Mutations in a minibinder designed against NrdH-redoxin

The target was NrdH-redoxin: MTIYTSPSCTNCQALKAYLKNKGIDFKEIDVSIDQDAFSKVVIKTKKMELPIIEYKDKYLVGFNINEIEKLYE

The starting minibinder was: GKERELRRLKAALRRIAEAMENMKESIQRSGALPSKKIVRAMRSLAQRFIDLMSLYEELSEEEDDEEIARLRKIFGSFAFFYLEKKEAANNQ

All structures and changes in binding described here were predicted by computation, not measured.

The first variant, p.Ala46Arg/p.Lys73Tyr/p.Lys86Arg, made the modelled interaction far weaker and was discarded. In the starting binder, Ala46 on helix 2 rested against target Met48, while on helix 3 Lys73 grazed target Asp36 and Lys86 grazed target Met48 and Glu49. The variant could not be placed reliably on the target. A long, charged arginine may not have fitted where alanine met methionine, but that mutation was not tested alone.

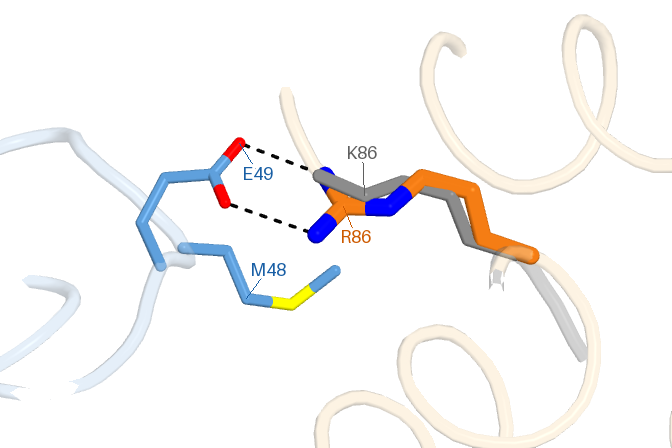
Binder p.Lys86Arg, with the old side chain in gray, the new one in orange, and target Met48 and Glu49 in blue. The close-ups each come from a single predicted structure, whose polar contacts are dashed; the description keeps to bonds found in a majority of the models.

With p.Ala46Gly/p.Phe80Val/p.Lys85Gln, the modelled interaction became stronger, and this became the best design so far. Binder Gly46 only brushed target Met48. On helix 3, Val80 covered the same target residues as phenylalanine had (Val31, Ser32, Gln35 and Phe38), suggesting that a compact hydrophobic group sufficed, and position 85 stayed off the interface. Elsewhere, binder Gln47 gained a hydrogen bond to the target Lys46 backbone, Glu87 settled against target Ser8, and Ile50 lost its packing on target Met48. Smaller side chains may have let the helices seat better, although no single mutation could be credited.

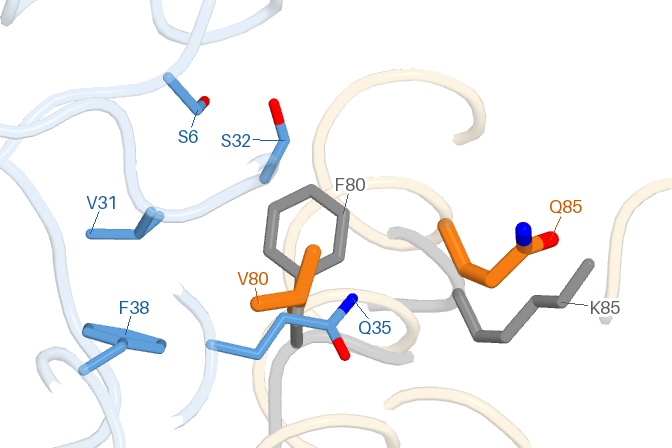
Binder p.Phe80Val/p.Lys85Gln with target Val31, Ser32, Gln35 and Phe38.

The variant p.Ile50Trp/p.Tyr82Leu/p.Leu83Ser was much less likely to bind, by the model, and was dropped. Binder Trp50 added target Ile43 and Met48 to the Val42 and Lys46 that isoleucine had touched, and Leu82 still met target Met48. Binder Ser83, however, gave up leucine's packing against target Phe38 and Leu50, and hydrogen bonds from binder Gln47 and Ser54 to the target backbone disappeared. A small polar residue facing a hydrophobic patch, excess bulk at position 50 and the missing ring at 82 were all plausible causes.

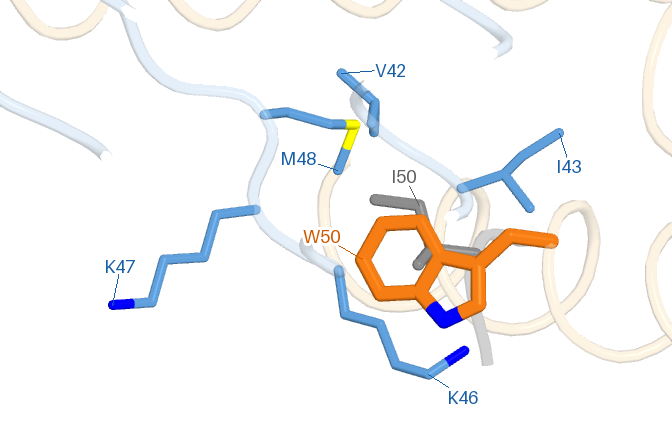
Binder p.Ile50Trp with target Val42, Ile43, Lys46 and Met48.

On helix 2, p.Phe49Tyr/p.Met53His strengthened the modelled interaction, and both mutations were carried forward. Binder Tyr49 lightly touched target Ile43, where phenylalanine had made no lasting contact, and His53 lay against that isoleucine as methionine had. Binder Arg72 now formed a salt bridge with target Asp36 and both packed against and hydrogen-bonded to target Ser39, while binder Ser54 lost its bond to the target Ile43 backbone. Rings bearing polar groups may have suited this part of the interface, but their contributions were not separated.

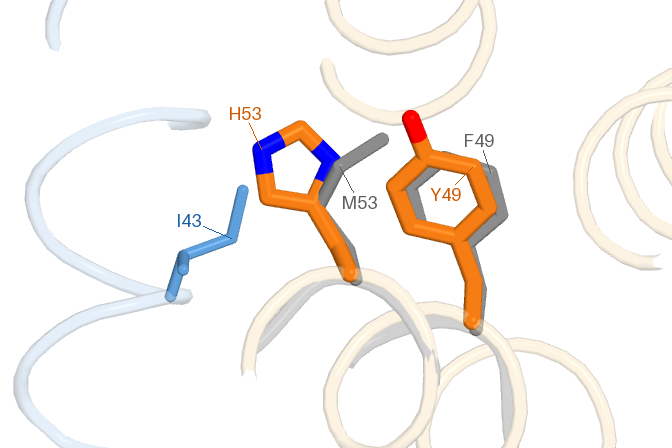
Binder p.Phe49Tyr/p.Met53His with target Ile43.

Introducing p.Leu6Met/p.Gln47Glu left the modelled interaction about the same as in the new best design so far, and neither mutation was kept. Binder position 6, on helix 1, lay away from the target. Binder Glu47 lost glutamine's hydrogen bond to the target Lys46 backbone and merely grazed target Met48. Glutamate lacks the amide's hydrogen bond donor, but that bond appeared dispensable.

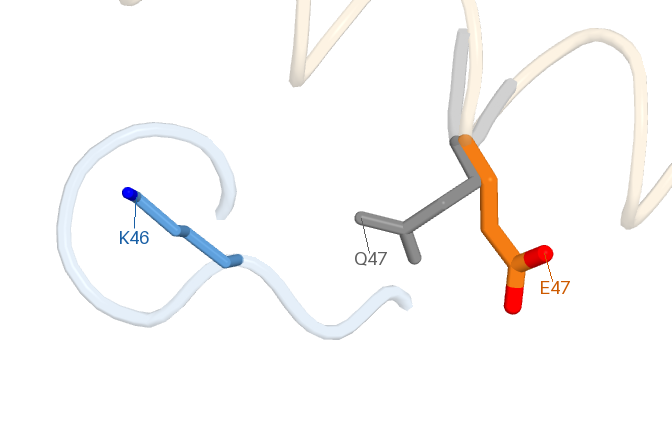
Binder p.Gln47Glu with target Lys46.

The modelled interaction weakened with p.Met42Val/p.Tyr49Arg/p.Glu87Asn, which was set aside. Binder position 42 remained at the fringe of target Met48, Arg49 lost tyrosine's light contact with target Ile43, and Asn87 lost the hydrogen bond to target Thr10 and most of the contact with Ser8. Hydrogen bonds from binder Gln47 and Arg72 also went, as did Val80's packing on target Val31. Since positions 42 and 49 hardly met the target, their mutations may have acted by disturbing the binder's own packing.

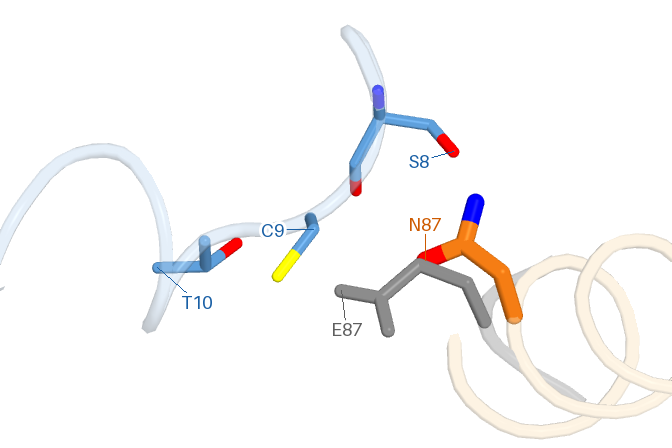
Binder p.Glu87Asn with target Ser8, Cys9 and Thr10.

By the model, p.Leu6Met/p.Gln47Glu/p.Glu57Leu was about as likely to bind as the best design so far, which stayed in place. Binder Met6 again made no contact, and Glu47 again lacked the bond to target Lys46. Binder position 57 only skimmed target Ile43, whether charged or hydrophobic. New packing of binder Arg43 on target Met48 brought no evident benefit.

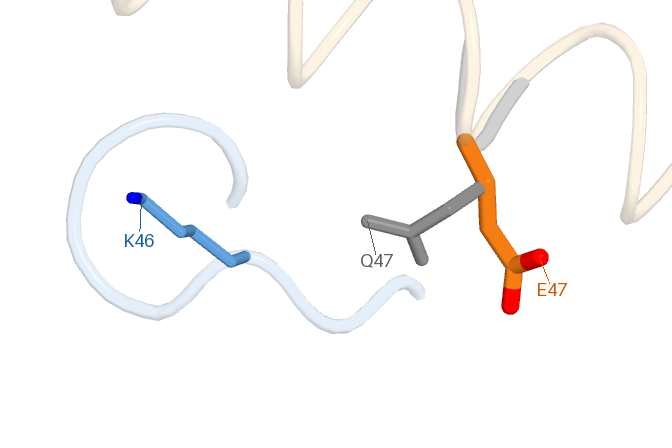
Binder p.Gln47Glu beside target Lys46.

The variant p.Lys2Arg/p.Ala12Lys/p.Leu71Val made no appreciable difference to the modelled interaction and was not retained. Binder positions 2 and 12 on helix 1 and 71 on helix 3 had no persistent contact with the target before or after, consistent with that result.

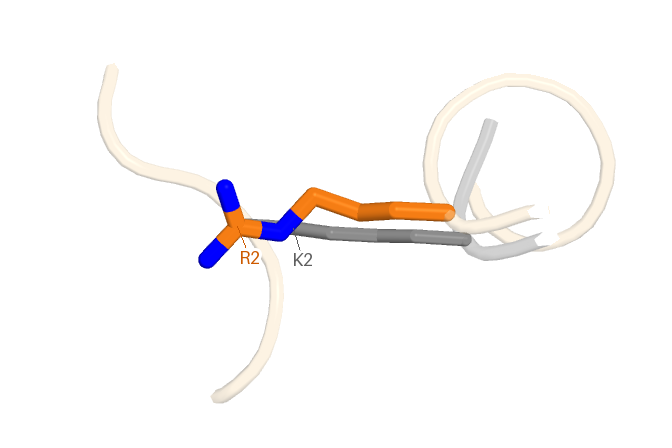
Binder p.Lys2Arg, with no target residue near enough to be drawn.

With p.Arg43Met/p.Lys73Arg/p.Ala79Thr, the modelled interaction held level, and the mutations were not adopted. Binder Met43 stayed at the margin of target Met48, Arg73 packed more closely on target Asp36, and Thr79 kept alanine's contacts with target Phe38 and Met48. That site apparently had room for a slightly larger side chain. Nearby changes may have cancelled out, as when binder Ile50 gained contact with target Met48 while binder Phe75 lost it.

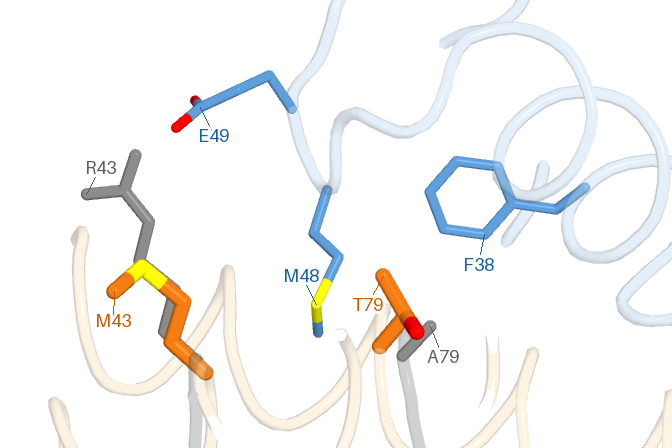
Binder p.Arg43Met/p.Ala79Thr with target Phe38, Met48 and Glu49.

The pair p.Glu57Leu/p.Ile68Val left the predicted likelihood of binding essentially unchanged and was not kept. Binder Leu57 seemed too peripheral to bury much surface against target Ile43, and position 68 on helix 3 remained clear of the target. Binder Ser54 regained its hydrogen bond to the target Ile43 backbone without apparent advantage.

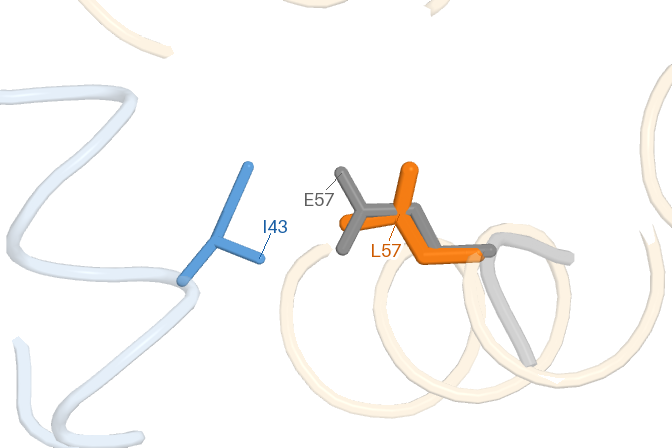
Binder p.Glu57Leu with target Ile43.

For p.Ser54Asn/p.Phe75His/p.Glu87Asp, the modelled interaction was comparable to that of the best design so far, which was retained. Binder Asn54 bonded to the backbone of target Ile43, whereas serine had bonded to target Lys46. Binder Phe75 had spanned target Ser39, Val42, Ile43 and Met48; the more polar histidine kept only Ser39, adding a hydrogen bond to it. The shorter Asp87 no longer reached target Ser8 or Thr10. New packing, including binder Ile50 against target Ile43, may have offset these losses.

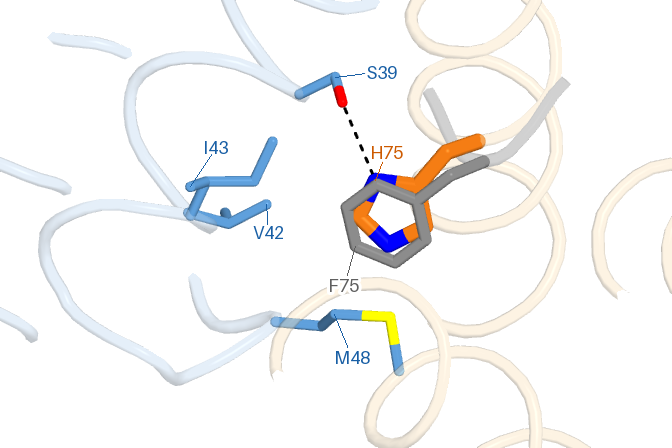
Binder p.Phe75His with target Ser39, Val42, Ile43 and Met48.

On helix 3, p.Phe75Ile/p.Leu83Ile neither strengthened nor weakened the modelled interaction noticeably and was not carried forward. Binder Ile75 packed only against target Ser39, and Ile83 kept target Glu49 and Leu50 but lost Phe38. Binder Ile50 and Phe78 picked up target Met48, perhaps in compensation. Binder Arg72 lost its salt bridge to target Asp36 and its hydrogen bond to Ser39, suggesting that neither was essential.

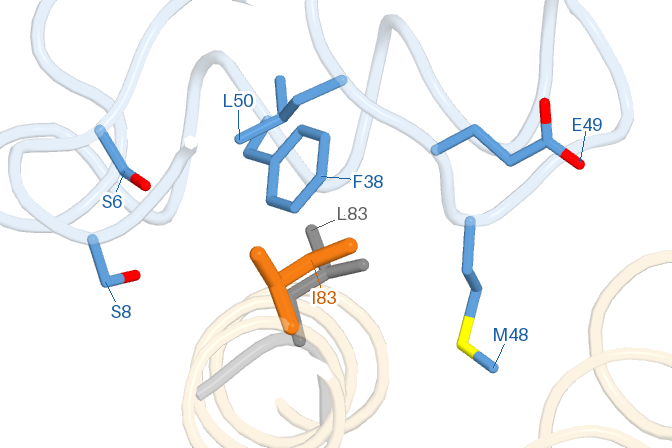
Binder p.Leu83Ile with target Phe38, Met48, Glu49 and Leu50.

The variant p.Ile16Leu/p.Glu87Lys was roughly as likely to bind, by the model, and was not adopted. Binder position 16 on helix 1 lay outside the interface. Binder Lys87 still rested on target Ser8 and bonded to its backbone, replacing glutamate's bond to target Thr10. Tolerance of this reversal suggested that the target's loop there did not require a particular charge.

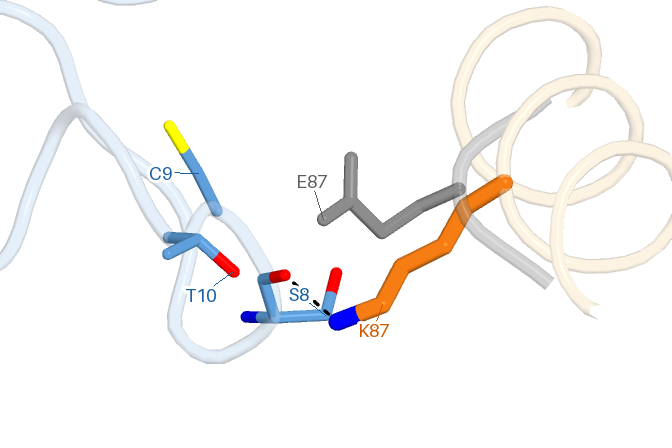
Binder p.Glu87Lys with target Ser8, Cys9 and Thr10.

After p.Lys73Arg/p.Glu87Ala, the modelled interaction was much the same, so the best design so far stood. Binder Arg73 turned a glancing contact with target Asp36 into a salt bridge, while Ala87 could not hydrogen-bond to target Thr10 and scarcely reached Ser8. Either the gain balanced the loss, or neither polar contact contributed much, as is common where water competes for such groups.

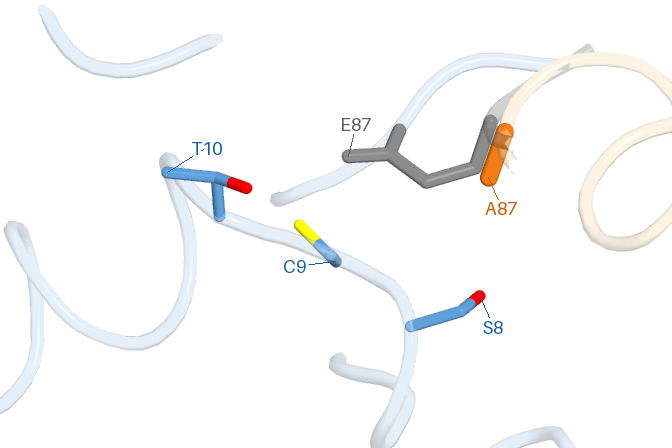
Binder p.Glu87Ala with target Ser8, Cys9 and Thr10.

The mutations p.Phe75Leu/p.Ser77Pro produced no clear shift in the modelled interaction and were not kept. Binder Leu75 preserved hydrophobic contact with target Val42 and Ile43, while the backbone of binder Arg72 and Gly76 bonded to target Ser39. Binder Pro77 pressed against target Gln35, which serine had only brushed and binder Val80 now released. Proline often disrupts a helix, but no net cost appeared here.

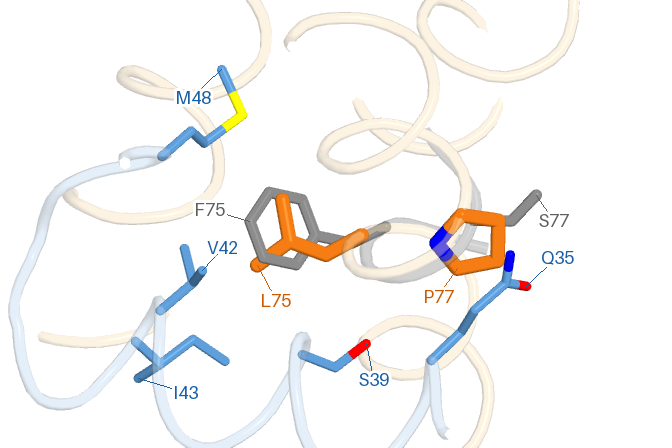
Binder p.Phe75Leu/p.Ser77Pro with target Gln35, Ser39, Val42, Ile43 and Met48.

By the model, p.Ile50Asn/p.Phe75Leu/p.Tyr82Leu was less likely to bind, and it was discarded. Binder Asn50 lost isoleucine's packing on target Lys46 and set a polar amide against target Val42. Binder Leu75 made the same contacts as in the preceding variant, and Leu82 remained on target Met48. This pointed toward lost hydrophobicity at position 50 or the missing aromatic ring at 82, without distinguishing between them.

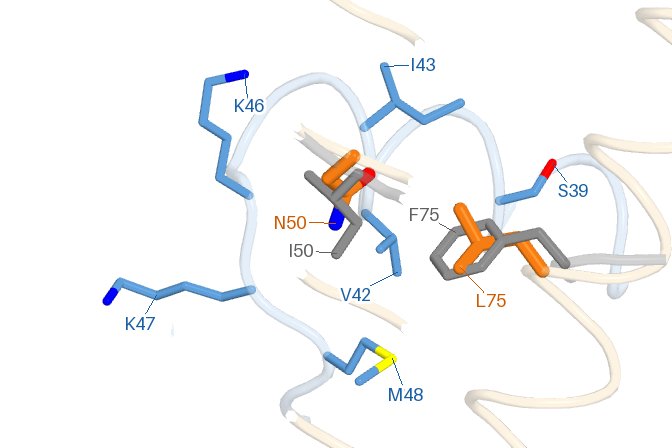
Binder p.Ile50Asn/p.Phe75Leu with target Ser39, Val42, Ile43, Lys46 and Met48.

With p.Ser77His/p.Glu84Thr, the modelled interaction stayed about as strong, and neither mutation was retained. The larger binder His77 reached target Gln35 more fully than serine had, whereas Thr84 lost glutamate's faint contacts with target Ser8 and Ser32. Both positions appeared to lie on a permissive rim.

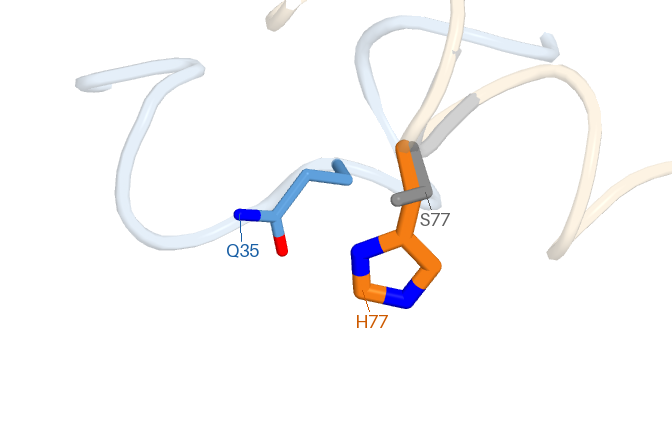
Binder p.Ser77His with target Gln35.

The variant p.Glu57Leu/p.Tyr82Phe/p.Leu83Trp roughly matched the best design so far in predicted likelihood of binding and did not replace it. Binder Leu57 again skimmed target Ile43. Binder Phe82 kept a ring against target Met48, suggesting that the tyrosine hydroxyl was unnecessary. Binder Trp83 retained target Glu49 and Leu50 and exchanged Phe38 for Cys9, so a large hydrophobic group seemed acceptable there.

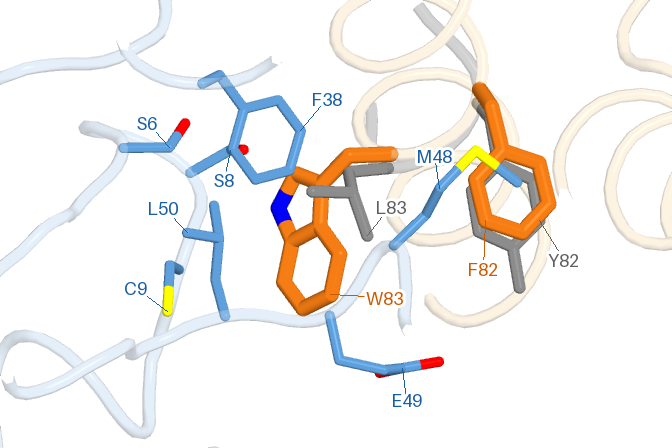
Binder p.Tyr82Phe/p.Leu83Trp with target Cys9, Phe38, Met48, Glu49 and Leu50.

The best design overall carried p.Ala46Gly/p.Phe49Tyr/p.Met53His/p.Phe80Val/p.Lys85Gln, from the second and fourth variants. Its modelled interaction was stronger than that of the starting design, and its interface was predicted with confidence.

Its sequence was: GKERELRRLKAALRRIAEAMENMKESIQRSGALPSKKIVRAMRSLGQRYIDLHSLYEELSEEEDDEEIARLRKIFGSFAVFYLEQKEAANNQ

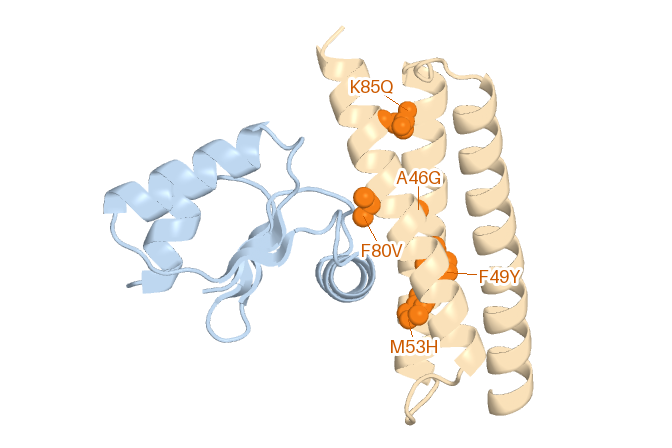
The whole final complex, with the target in pale blue, the binder in pale orange and side chains that differ from the start as orange spheres.

Taken together, the predictions favored a binder whose helices 2 and 3 laid a mostly hydrophobic face over target Phe38, Val42, Ile43, Met48 and Leu50. On the binder, that meant a medium aliphatic residue at 50, a small one at 79, a compact hydrophobic one at 80, an aromatic ring at 82 and a sizeable hydrophobic group at 83. Glycine at 46, tyrosine at 49 and histidine at 53 accompanied the gains. Binder Phe75 made broad contact but proved replaceable, and the polar contacts of binder Gln47, Ser54, Arg72 and Glu87 could each be lost or exchanged without a clear predicted cost.

The predictions argued against a large charged residue at binder position 46, a bulky or polar one at 50, leucine at 82, serine at 83, and the combination of Val42, Arg49 and Asn87. Every variant carried several mutations, so these preferences remained inferences; in particular, both replacements of binder Ile50 came with p.Tyr82Leu, and the predictions therefore favored preserving both the isoleucine and the ring.